Researcher: The target is a bacterial DUF4440 domain-containing protein.

Target sequence: MTRSSSFAVAAALSLVWVSTACTAPDHARNEQDLRQLVKAQTEAWNAHDATAWTQDFTDDADFINIVGTVFQGRAEIETRHAAIFASIFKTSHAKVTVRKIHFPSEDIAVVDTTHEVTGHTGLPPGVQNTEEGLLRTQMRYVLKRTQKQWRIVSGQNTDVKPAPKPAP

Starting minibinder: MSKKAKENIAEFLKQKKITLAYIKAGKKKKAQAALLKLLKAFQGFEAIYQKQKADEGPDDPEAKKLKAADDPMFKIANKLVRRLFF

Modelled complex:
Amino acid sequence: MTRSSSFAVAAALSLVWVSTACTAPDHARNEQDLRQLVKAQTEAWNAHDATAWTQDFTDDADFINIVGTVFQGRAEIETRHAAIFASIFKTSHAKVTVRKIHFPSEDIAVVDTTHEVTGHTGLPPGVQNTEEGLLRTQMRYVLKRTQKQWRIVSGQNTDVKPAPKPAP
Amino acid sequence: MSKKAKENIAEFLKQKKITLAYIKAGKKKKAQAALLKLLKAFQGFEAIYQKQKADEGPDDPEAKKLKAADDPMFKIANKLVRRLFF
């Protein structure tokens, strides 16, 4: 783990060399942790592992899917993802790109990601592929940091519609 | 086909009937619970099929027999999940 203190030299004059990296919030480290959270969640999708995919949601988190259904609590979010991983997304692959991370306050983050799913065998009702064979969505997470750990308190996924056909 | 594979097919078909009955009755939460049991049976069957295919290849007669059962179960699972979990 690269988050351990890199300031071993501070031991020479401990009271004078209090490192802010050891005691104060660090947005670069927080951003790295959030990127790792997204990476781990992407790996869980590609393993089709709903428990792992939801591990960083809080117990009472909510989630709104691309057709507008609201899921209340990690258990409901996990159950829904287990169902799609056993069916329409059983053979799917997700490429997830972090678009933006920002911090409205010290312990609150908003993480926006683009999800590009391929290899699925069906689509949610009323949803079309964004491009042939590809379902693209924009996901927004709101996260809270508690005891140095980021957890998702709310999520919303938004369907990216296919481009309009050019006029003849 | 193994006893375990047949047990998974039987459980799948049982839970399909239960799921469809709860859909007709308008009992969404109960339909969802039955569907989850259906999916567990499907996953159990799928594991047997994938192991046979990996061990003996896709042209193996037993792998082909398992595929002939797996494909329609997968189609049914997809349809019911689209109805109940979206």
């Amino acid at each position: 783990m690269t988050r351990s203190s890199s300031f071993a030299v501070a031991a020479a004059l401990s009271l004078v060399w209090v490192s802010t990296a050891c005691t104060a919030p660090d947005h670069a480290r927080n951003e790295q942790d959030l990127r790792q959270l997204v990476k781990a969640q992407t790996e869980a999708w590609n393993a089709h592992d709903a428990t792992a995919w939801t591990q960083d949601f809080t117990d009472d988190a909510d989630f709104i899917n691309i057709v507008g259904t609201v899921f209340q609590g990690r258990a409901e979010i996990e159950t829904r993802h287990a169902a799609i991983f056993a069916s329409i997304f059983k053979t799917s692959h997700a490429k997830v790109t972090v678009r933006k991370i920002h911090f409205p306050s010290e312990d609150i983050a908003v993480v926006d990601t683009t999800h590009e799913v391929t290899g699925h065998t069906g689509l949610p009702p009323g949803v079309q592929n964004t491009e042939e064979g590809l379902l693209r969505t924009q996901m927004r997470y709101v996260l809270k940091r508690t005891q140095k750990q980021w957890r998702i308190v709310s999520g919303q996924n938004t369907d990216v519609k296919p481009a309009p056909k050019p006029a003849p | 086909m193994s006893k375990k594979a047949k047990e998974n097919i039987a459980e799948f078909l049982k839970q399909k009937k239960i799921t469809l009955a709860y859909i007709k009755a308008g009992k969404k939460k109960k339909a969802q619970a039955a569907l989850l049991k259906l999916l567990k049976a499907f996953q159990g069957f799928e594991a047997i099929y994938q192991k046979q295919k990996a061990d003996e290849g896709p042209d193996d007669p037993e792998a082909k027999k398992l595929k002939a059962a797996d494909d329609p179960m997968f189609k049914i699972a997809n349809k019911l999940v689209r109805r109940l979990f979206f």

Modeller: All structures and binding outcomes here are computed predictions, with no measurements behind them.

Researcher: What would you expect F86R to do to binding strength?

Modeller: Probably weaken it. F86, the binder's last residue, nestles among the target's V67, R80, I84, I88, P124 and P125. Arginine trades that packing for backbone hydrogen bonds to target N65 and R80, apparently a poor exchange at a largely nonpolar patch. The start remains our reference.

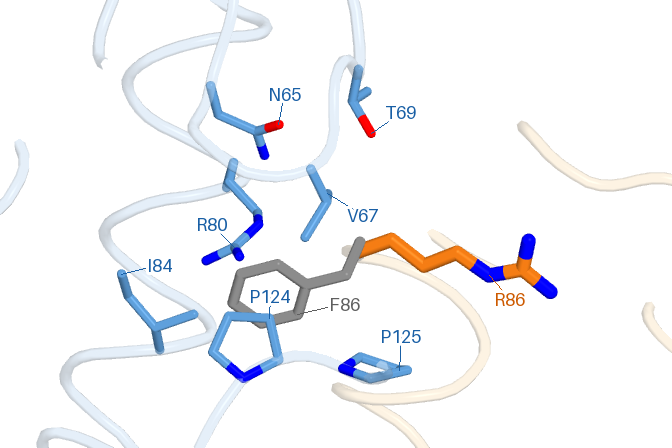
F86R near target V67, R80 and I84, with the old side chain gray, the new one orange and target residues blue. In every panel, a dashed line is a polar contact in that particular model; a bond that most other predictions lack is treated as absent in the text.

Researcher: How does F74H, in helix 3, change affinity?

Modeller: It is predicted to raise it greatly. Phenylalanine rests against target S87, K90 and T121. Histidine still touches T121 and hydrogen-bonds to it and to the S87 backbone, while binder N78 gains a bond to the T121 backbone. The smaller ring may fit this polar loop better. This variant becomes the reference.

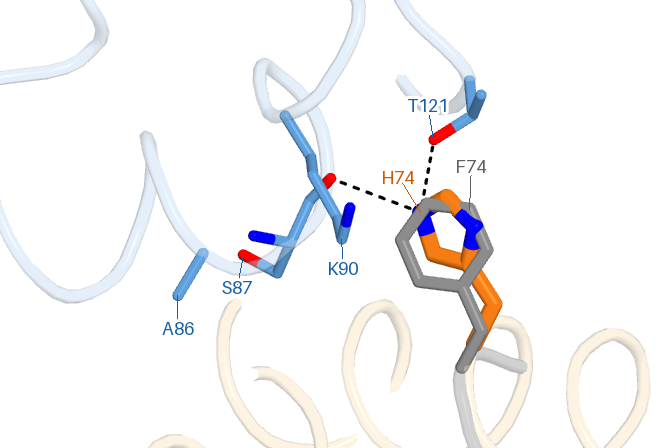
F74H beside target S87, K90 and T121.

Researcher: Is the variant with L36S and V81M a better binder than the reference?

Modeller: No, it is predicted to be far poorer. In the reference, L36 on helix 2 meets target T79, and V81 on helix 3 meets target A83, I84 and S87. The variant has no reliable placement. Serine offers less nonpolar surface and methionine needs more room, so either could be responsible.

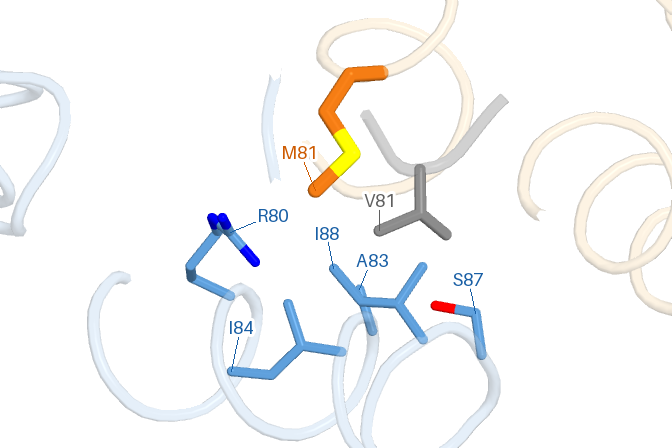
V81M with target A83, I84 and S87.

Researcher: Does H74L improve affinity?

Modeller: No, predicted affinity holds about steady. Leucine gives up histidine's hydrogen bonds and lies against target S87, K90 and T121, as phenylalanine does. That suggests the advantage over phenylalanine owes more to smaller size than to hydrogen bonding. H74 stays.

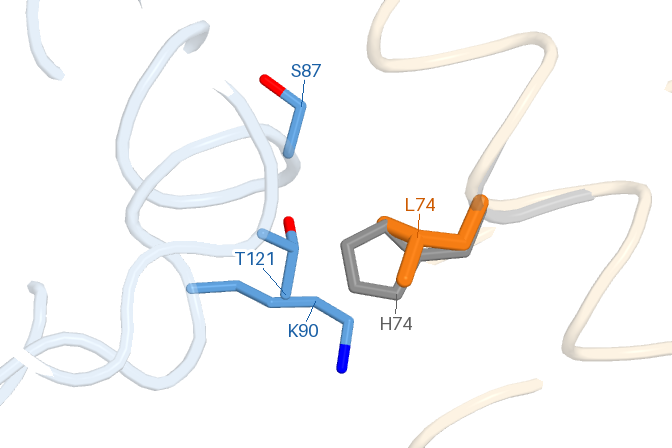
H74L next to target S87, K90 and T121.

Researcher: Tell me what L39W with N78E does to affinity.

Modeller: It sharply lowers the predicted affinity, leaving no trustworthy bound arrangement. L39, on helix 2, normally covers target A83 and A86, while N78, on helix 3, hydrogen-bonds to the backbone of target I88 and T121. Tryptophan may be too bulky, and glutamate lacks asparagine's hydrogen-bond donor, but their effects can't be separated.

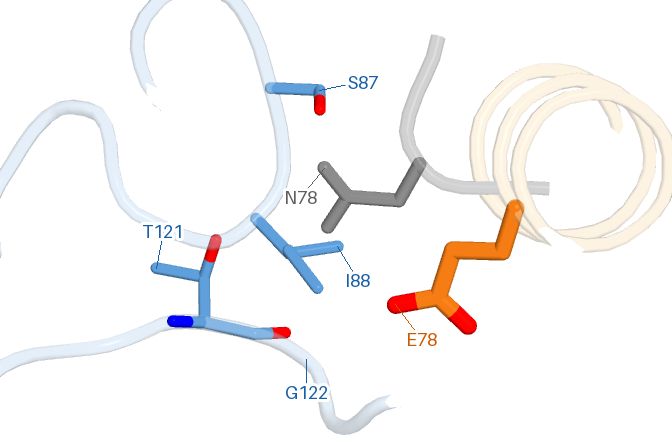
N78E near target S87, I88 and T121.

Researcher: What would you expect from S2D with L66D?

Modeller: Probably much weaker binding. Neither position, in the binder's opening loop and helix 3 respectively, touches the target steadily before or after. Yet binder L36 loses target T79, F42 loses target K90, and H74 loses its bond to target S87. Direct contacts don't explain this; the added charges might disturb the binder's own fold.

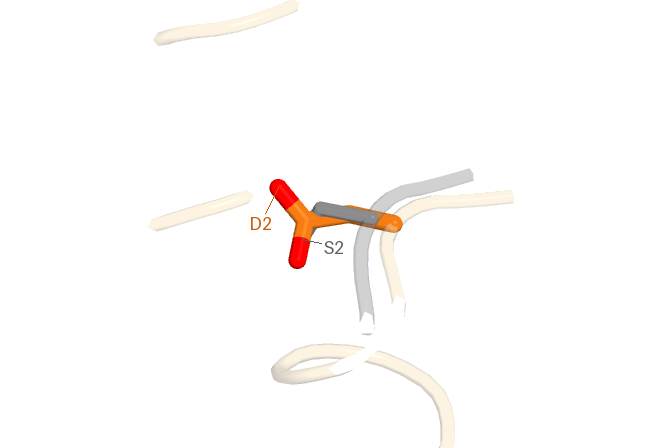
S2D, with no target residue close enough to draw.

Researcher: How does A77I change affinity?

Modeller: It probably lowers it a great deal. A77, on helix 3, only grazes target S87, and with isoleucine the binder finds no dependable position. A larger, branched side chain may hold the helix away from the target loop.

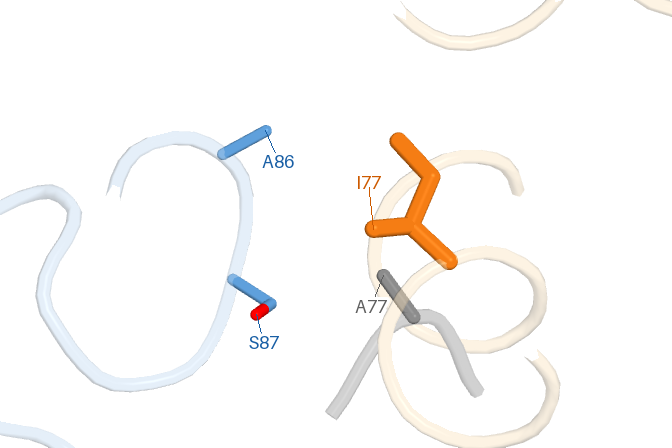
A77I beside target A86 and S87.

Researcher: Is the variant with F42L and V81P a better binder?

Modeller: No, it is modelled as far poorer. F42, on helix 2, leans on target K90, whereas leucine just brushes target A86. Proline at 81 keeps target A83 but loses I84 and S87. The binder shifts, bringing helix 2 against target E76 and E78. Proline plausibly distorts helix 3, though F42L may contribute.

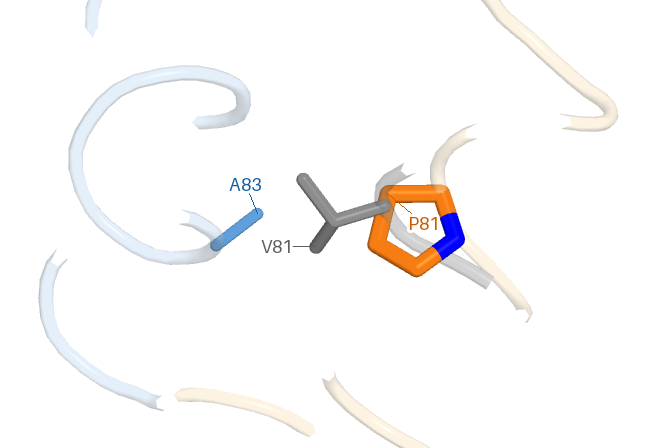
V81P near target A83, with the old binder laid onto the new pose.

Researcher: Does E46L with F86E improve affinity?

Modeller: No, computed affinity drops steeply, and the bound position becomes uncertain. Leucine cannot form the salt bridge from E46, on helix 2, to target K90, and glutamate brings charge to the largely nonpolar patch that binder F86 covers. Both could be costly.

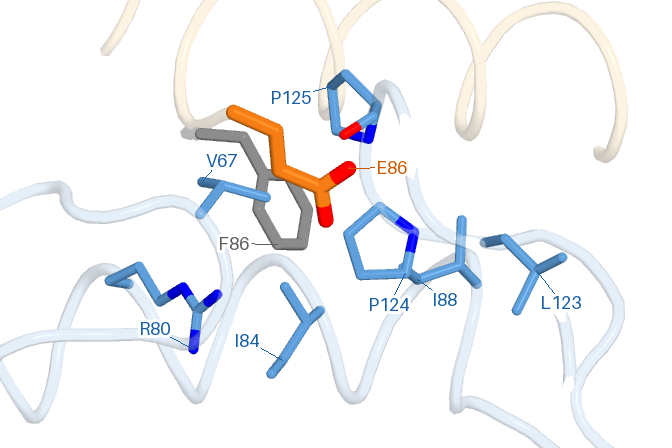
F86E laid onto the earlier design's pose, among target V67, I84, I88 and P124.

Researcher: Tell me what L36N with F85P does to affinity.

Modeller: It greatly lowers it in the prediction. Asparagine barely reaches leucine's partner, target T79. F85, at the end of helix 3, spreads over target T79, R80 and A83; proline retains only the backbone hydrogen bond to R80. Binder V81 also loses target A83 and I84. Reduced packing is a likely cause, though neither swap is isolated.

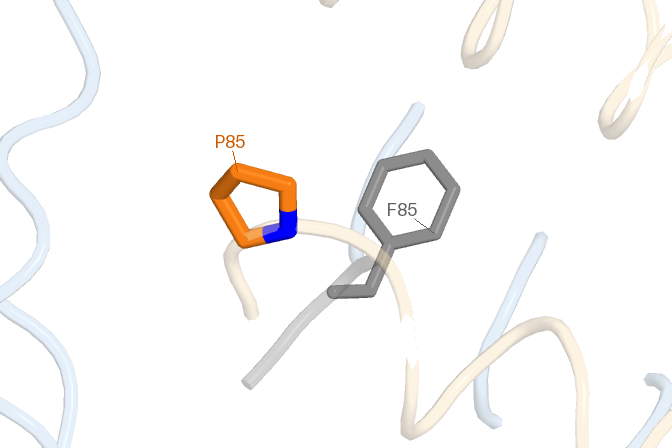
F85P, with the old binder laid onto the new pose and no target residue close enough to draw.

Researcher: What would you expect E46Q with H74Y to do?

Modeller: Probably weaken binding severely. No convincing complex emerges. Glutamine lacks the charge that pairs with target K90, and tyrosine returns a large ring to the spot beside target S87 and T121. That fits a size limit at binder position 74 without proving one.

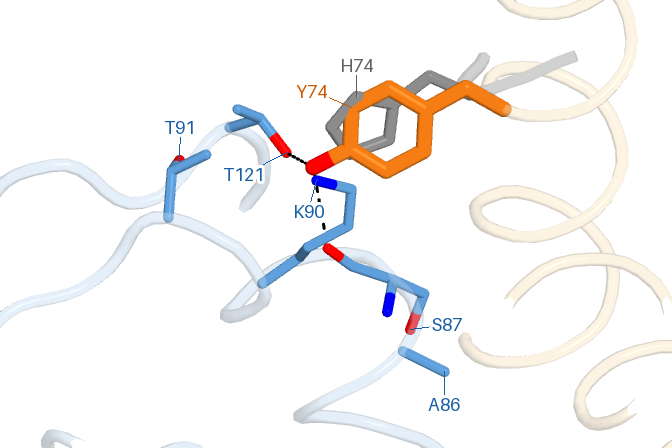
H74Y with target S87, K90 and T121.

Researcher: How does R82I, in helix 3, change affinity?

Modeller: It is predicted to raise it. Arginine touches target I88 and P125 and hydrogen-bonds to the L123 backbone. Isoleucine drops that bond and settles against I88, L123 and P124, while binder F86 loses target P125. These nonpolar loop residues seem to prefer a compact hydrophobic partner. R82I joins F74H in the reference.

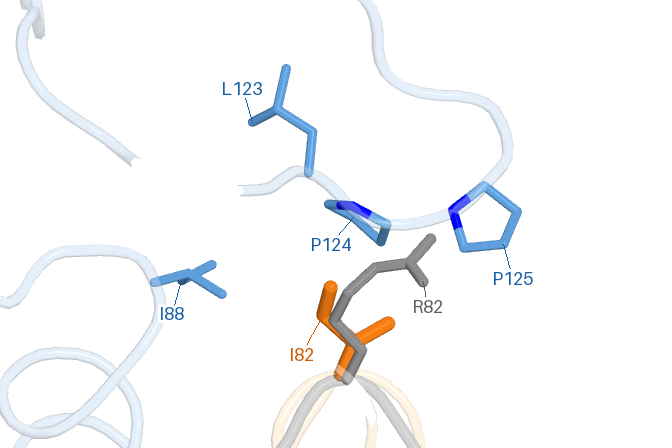
R82I among target I88, L123, P124 and P125.

Researcher: Is the V81Y variant a better binder than this reference?

Modeller: No, it is expected to be far poorer. Tyrosine keeps valine's contacts with target A83, I84 and S87 and adds R80 and I88. However, binder F85 loses target T79 and its backbone bond to R80. The ring may reach further at the cost of displacing its neighbours.

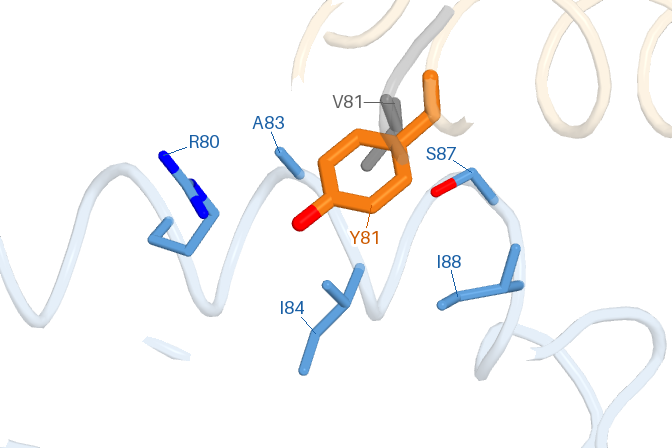
V81Y against target R80, A83, I84, S87 and I88.

Researcher: Does V81L improve affinity?

Modeller: No, predicted affinity falls sharply. Leucine touches target A83 and I88 but loses I84 and S87. Further off, binder F42 loses target K90, and binder E46 loses its salt bridge. Even a modestly longer side chain seems to upset how both helices sit.

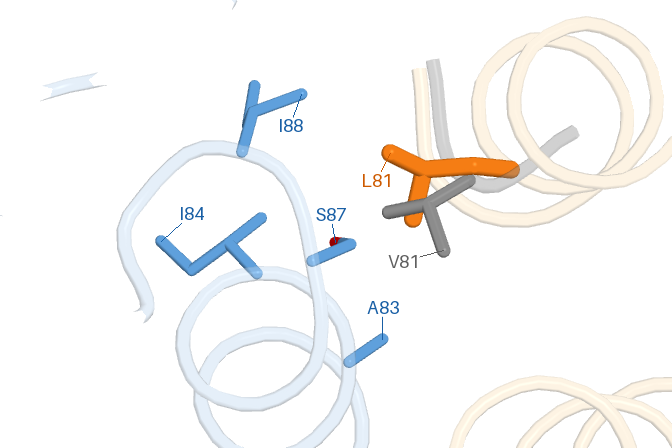
V81L near target A83, I84, S87 and I88.

Researcher: Tell me what L39I does to affinity.

Modeller: It leaves modelled affinity about unchanged. Isoleucine holds target A83 and lets go of A86, suggesting some tolerance for a similarly sized hydrophobic residue. The reference keeps L39.

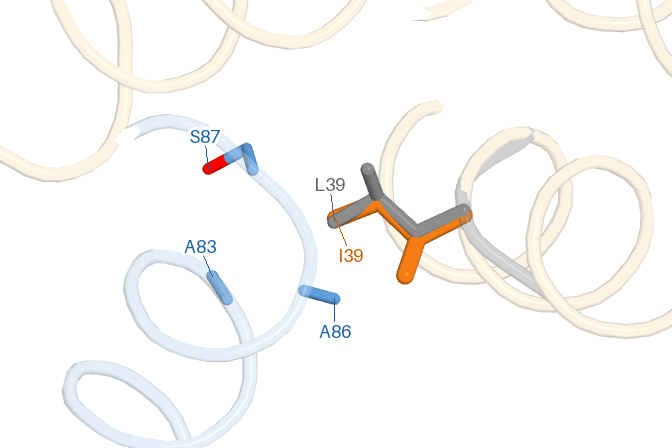
L39I beside target A83, A86 and S87.

Researcher: What would you expect from F86R with I82 in place?

Modeller: Probably weaker binding. Arginine's backbone hydrogen-bonds to target N65, T69 and R80, but the ring's packing with V67, I84, I88 and P124 disappears. As before, polar contacts don't appear to compensate.

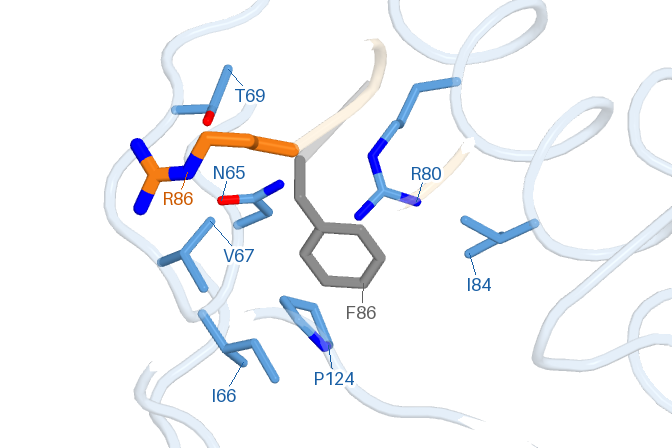
F86R near target N65, V67, T69, R80 and I84.

Researcher: How does Q43L with E46D, both in helix 2, change affinity?

Modeller: It raises the predicted affinity. Leucine keeps glutamine's contact with target A86 and also reaches K90, while aspartate preserves glutamate's packing and salt bridge with K90. Leucine may suit the lysine's hydrocarbon stem, but neither swap alone can take the credit. Both enter the reference.

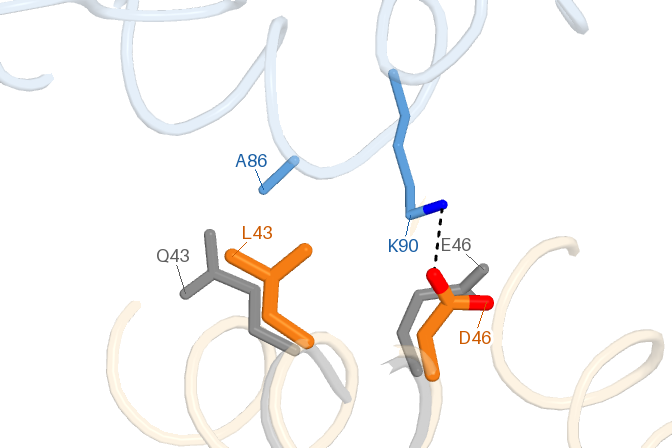
Q43L and E46D beside target A86 and K90.

Researcher: Is the variant with K29R and V81D a better binder?

Modeller: No, it is predicted to be far poorer. K29, on helix 2, has no lasting target contact, whereas arginine hydrogen-bonds to target Q72 and forms a salt bridge with E76. Aspartate at 81 pairs with target R80 but abandons A83, I84 and S87. The lost packing probably outweighs the new charge pairs, consistent with the other swaps at 81.

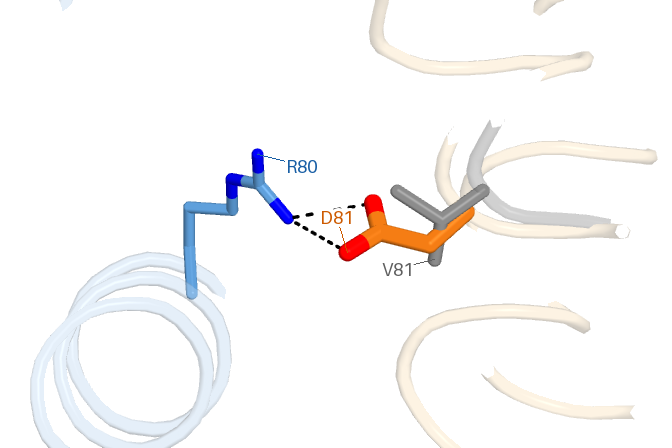
V81D near target R80, with the old binder laid onto the new pose.

Researcher: Which design ranks best overall?

Modeller: The one carrying Q43L, E46D, F74H and R82I. It is predicted to bind far better than the start, with a confidently modelled interface.

Its sequence: MSKKAKENIAEFLKQKKITLAYIKAGKKKKAQAALLKLLKAFLGFDAIYQKQKADEGPDDPEAKKLKAADDPMHKIANKLVIRLFF

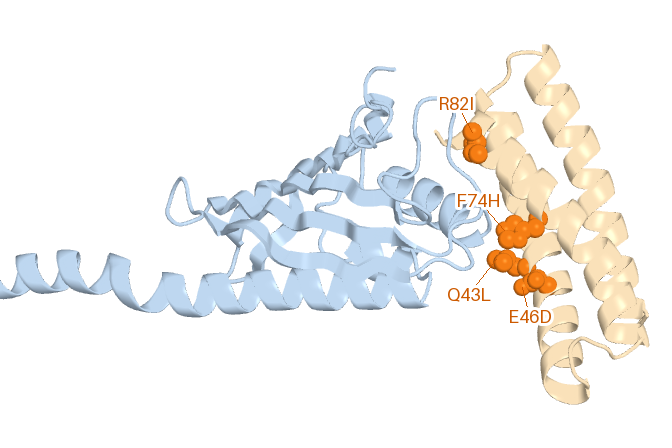
The final complex, with the target pale blue, the binder pale orange and side chains that differ from the start as orange spheres.

Researcher: What does this target want from a binder?

Modeller: The predictions favor a closely fitted hydrophobic surface: valine at 81 against target A83, I84 and S87, isoleucine at 82 against target I88 and P124, and phenylalanine at 86 in the patch around target V67 and I84. Binder L36, L39 and F85 cover the target helix, with isoleucine tolerated at 39.

Around target K90, they favor binder F42 and L43 alongside an acidic residue at 46, and binder N78 supplies hydrogen bonds to the target's loops, although the evidence for these comes from paired swaps. Position 74 does better with histidine or leucine than with phenylalanine.

They argue against enlarging V81 or A77 and against replacing F86 with a charged residue. Less directly, they also disfavor proline in helix 3 and aspartate at 81. Extra contacts appear to be worth little when they disturb the surrounding fit.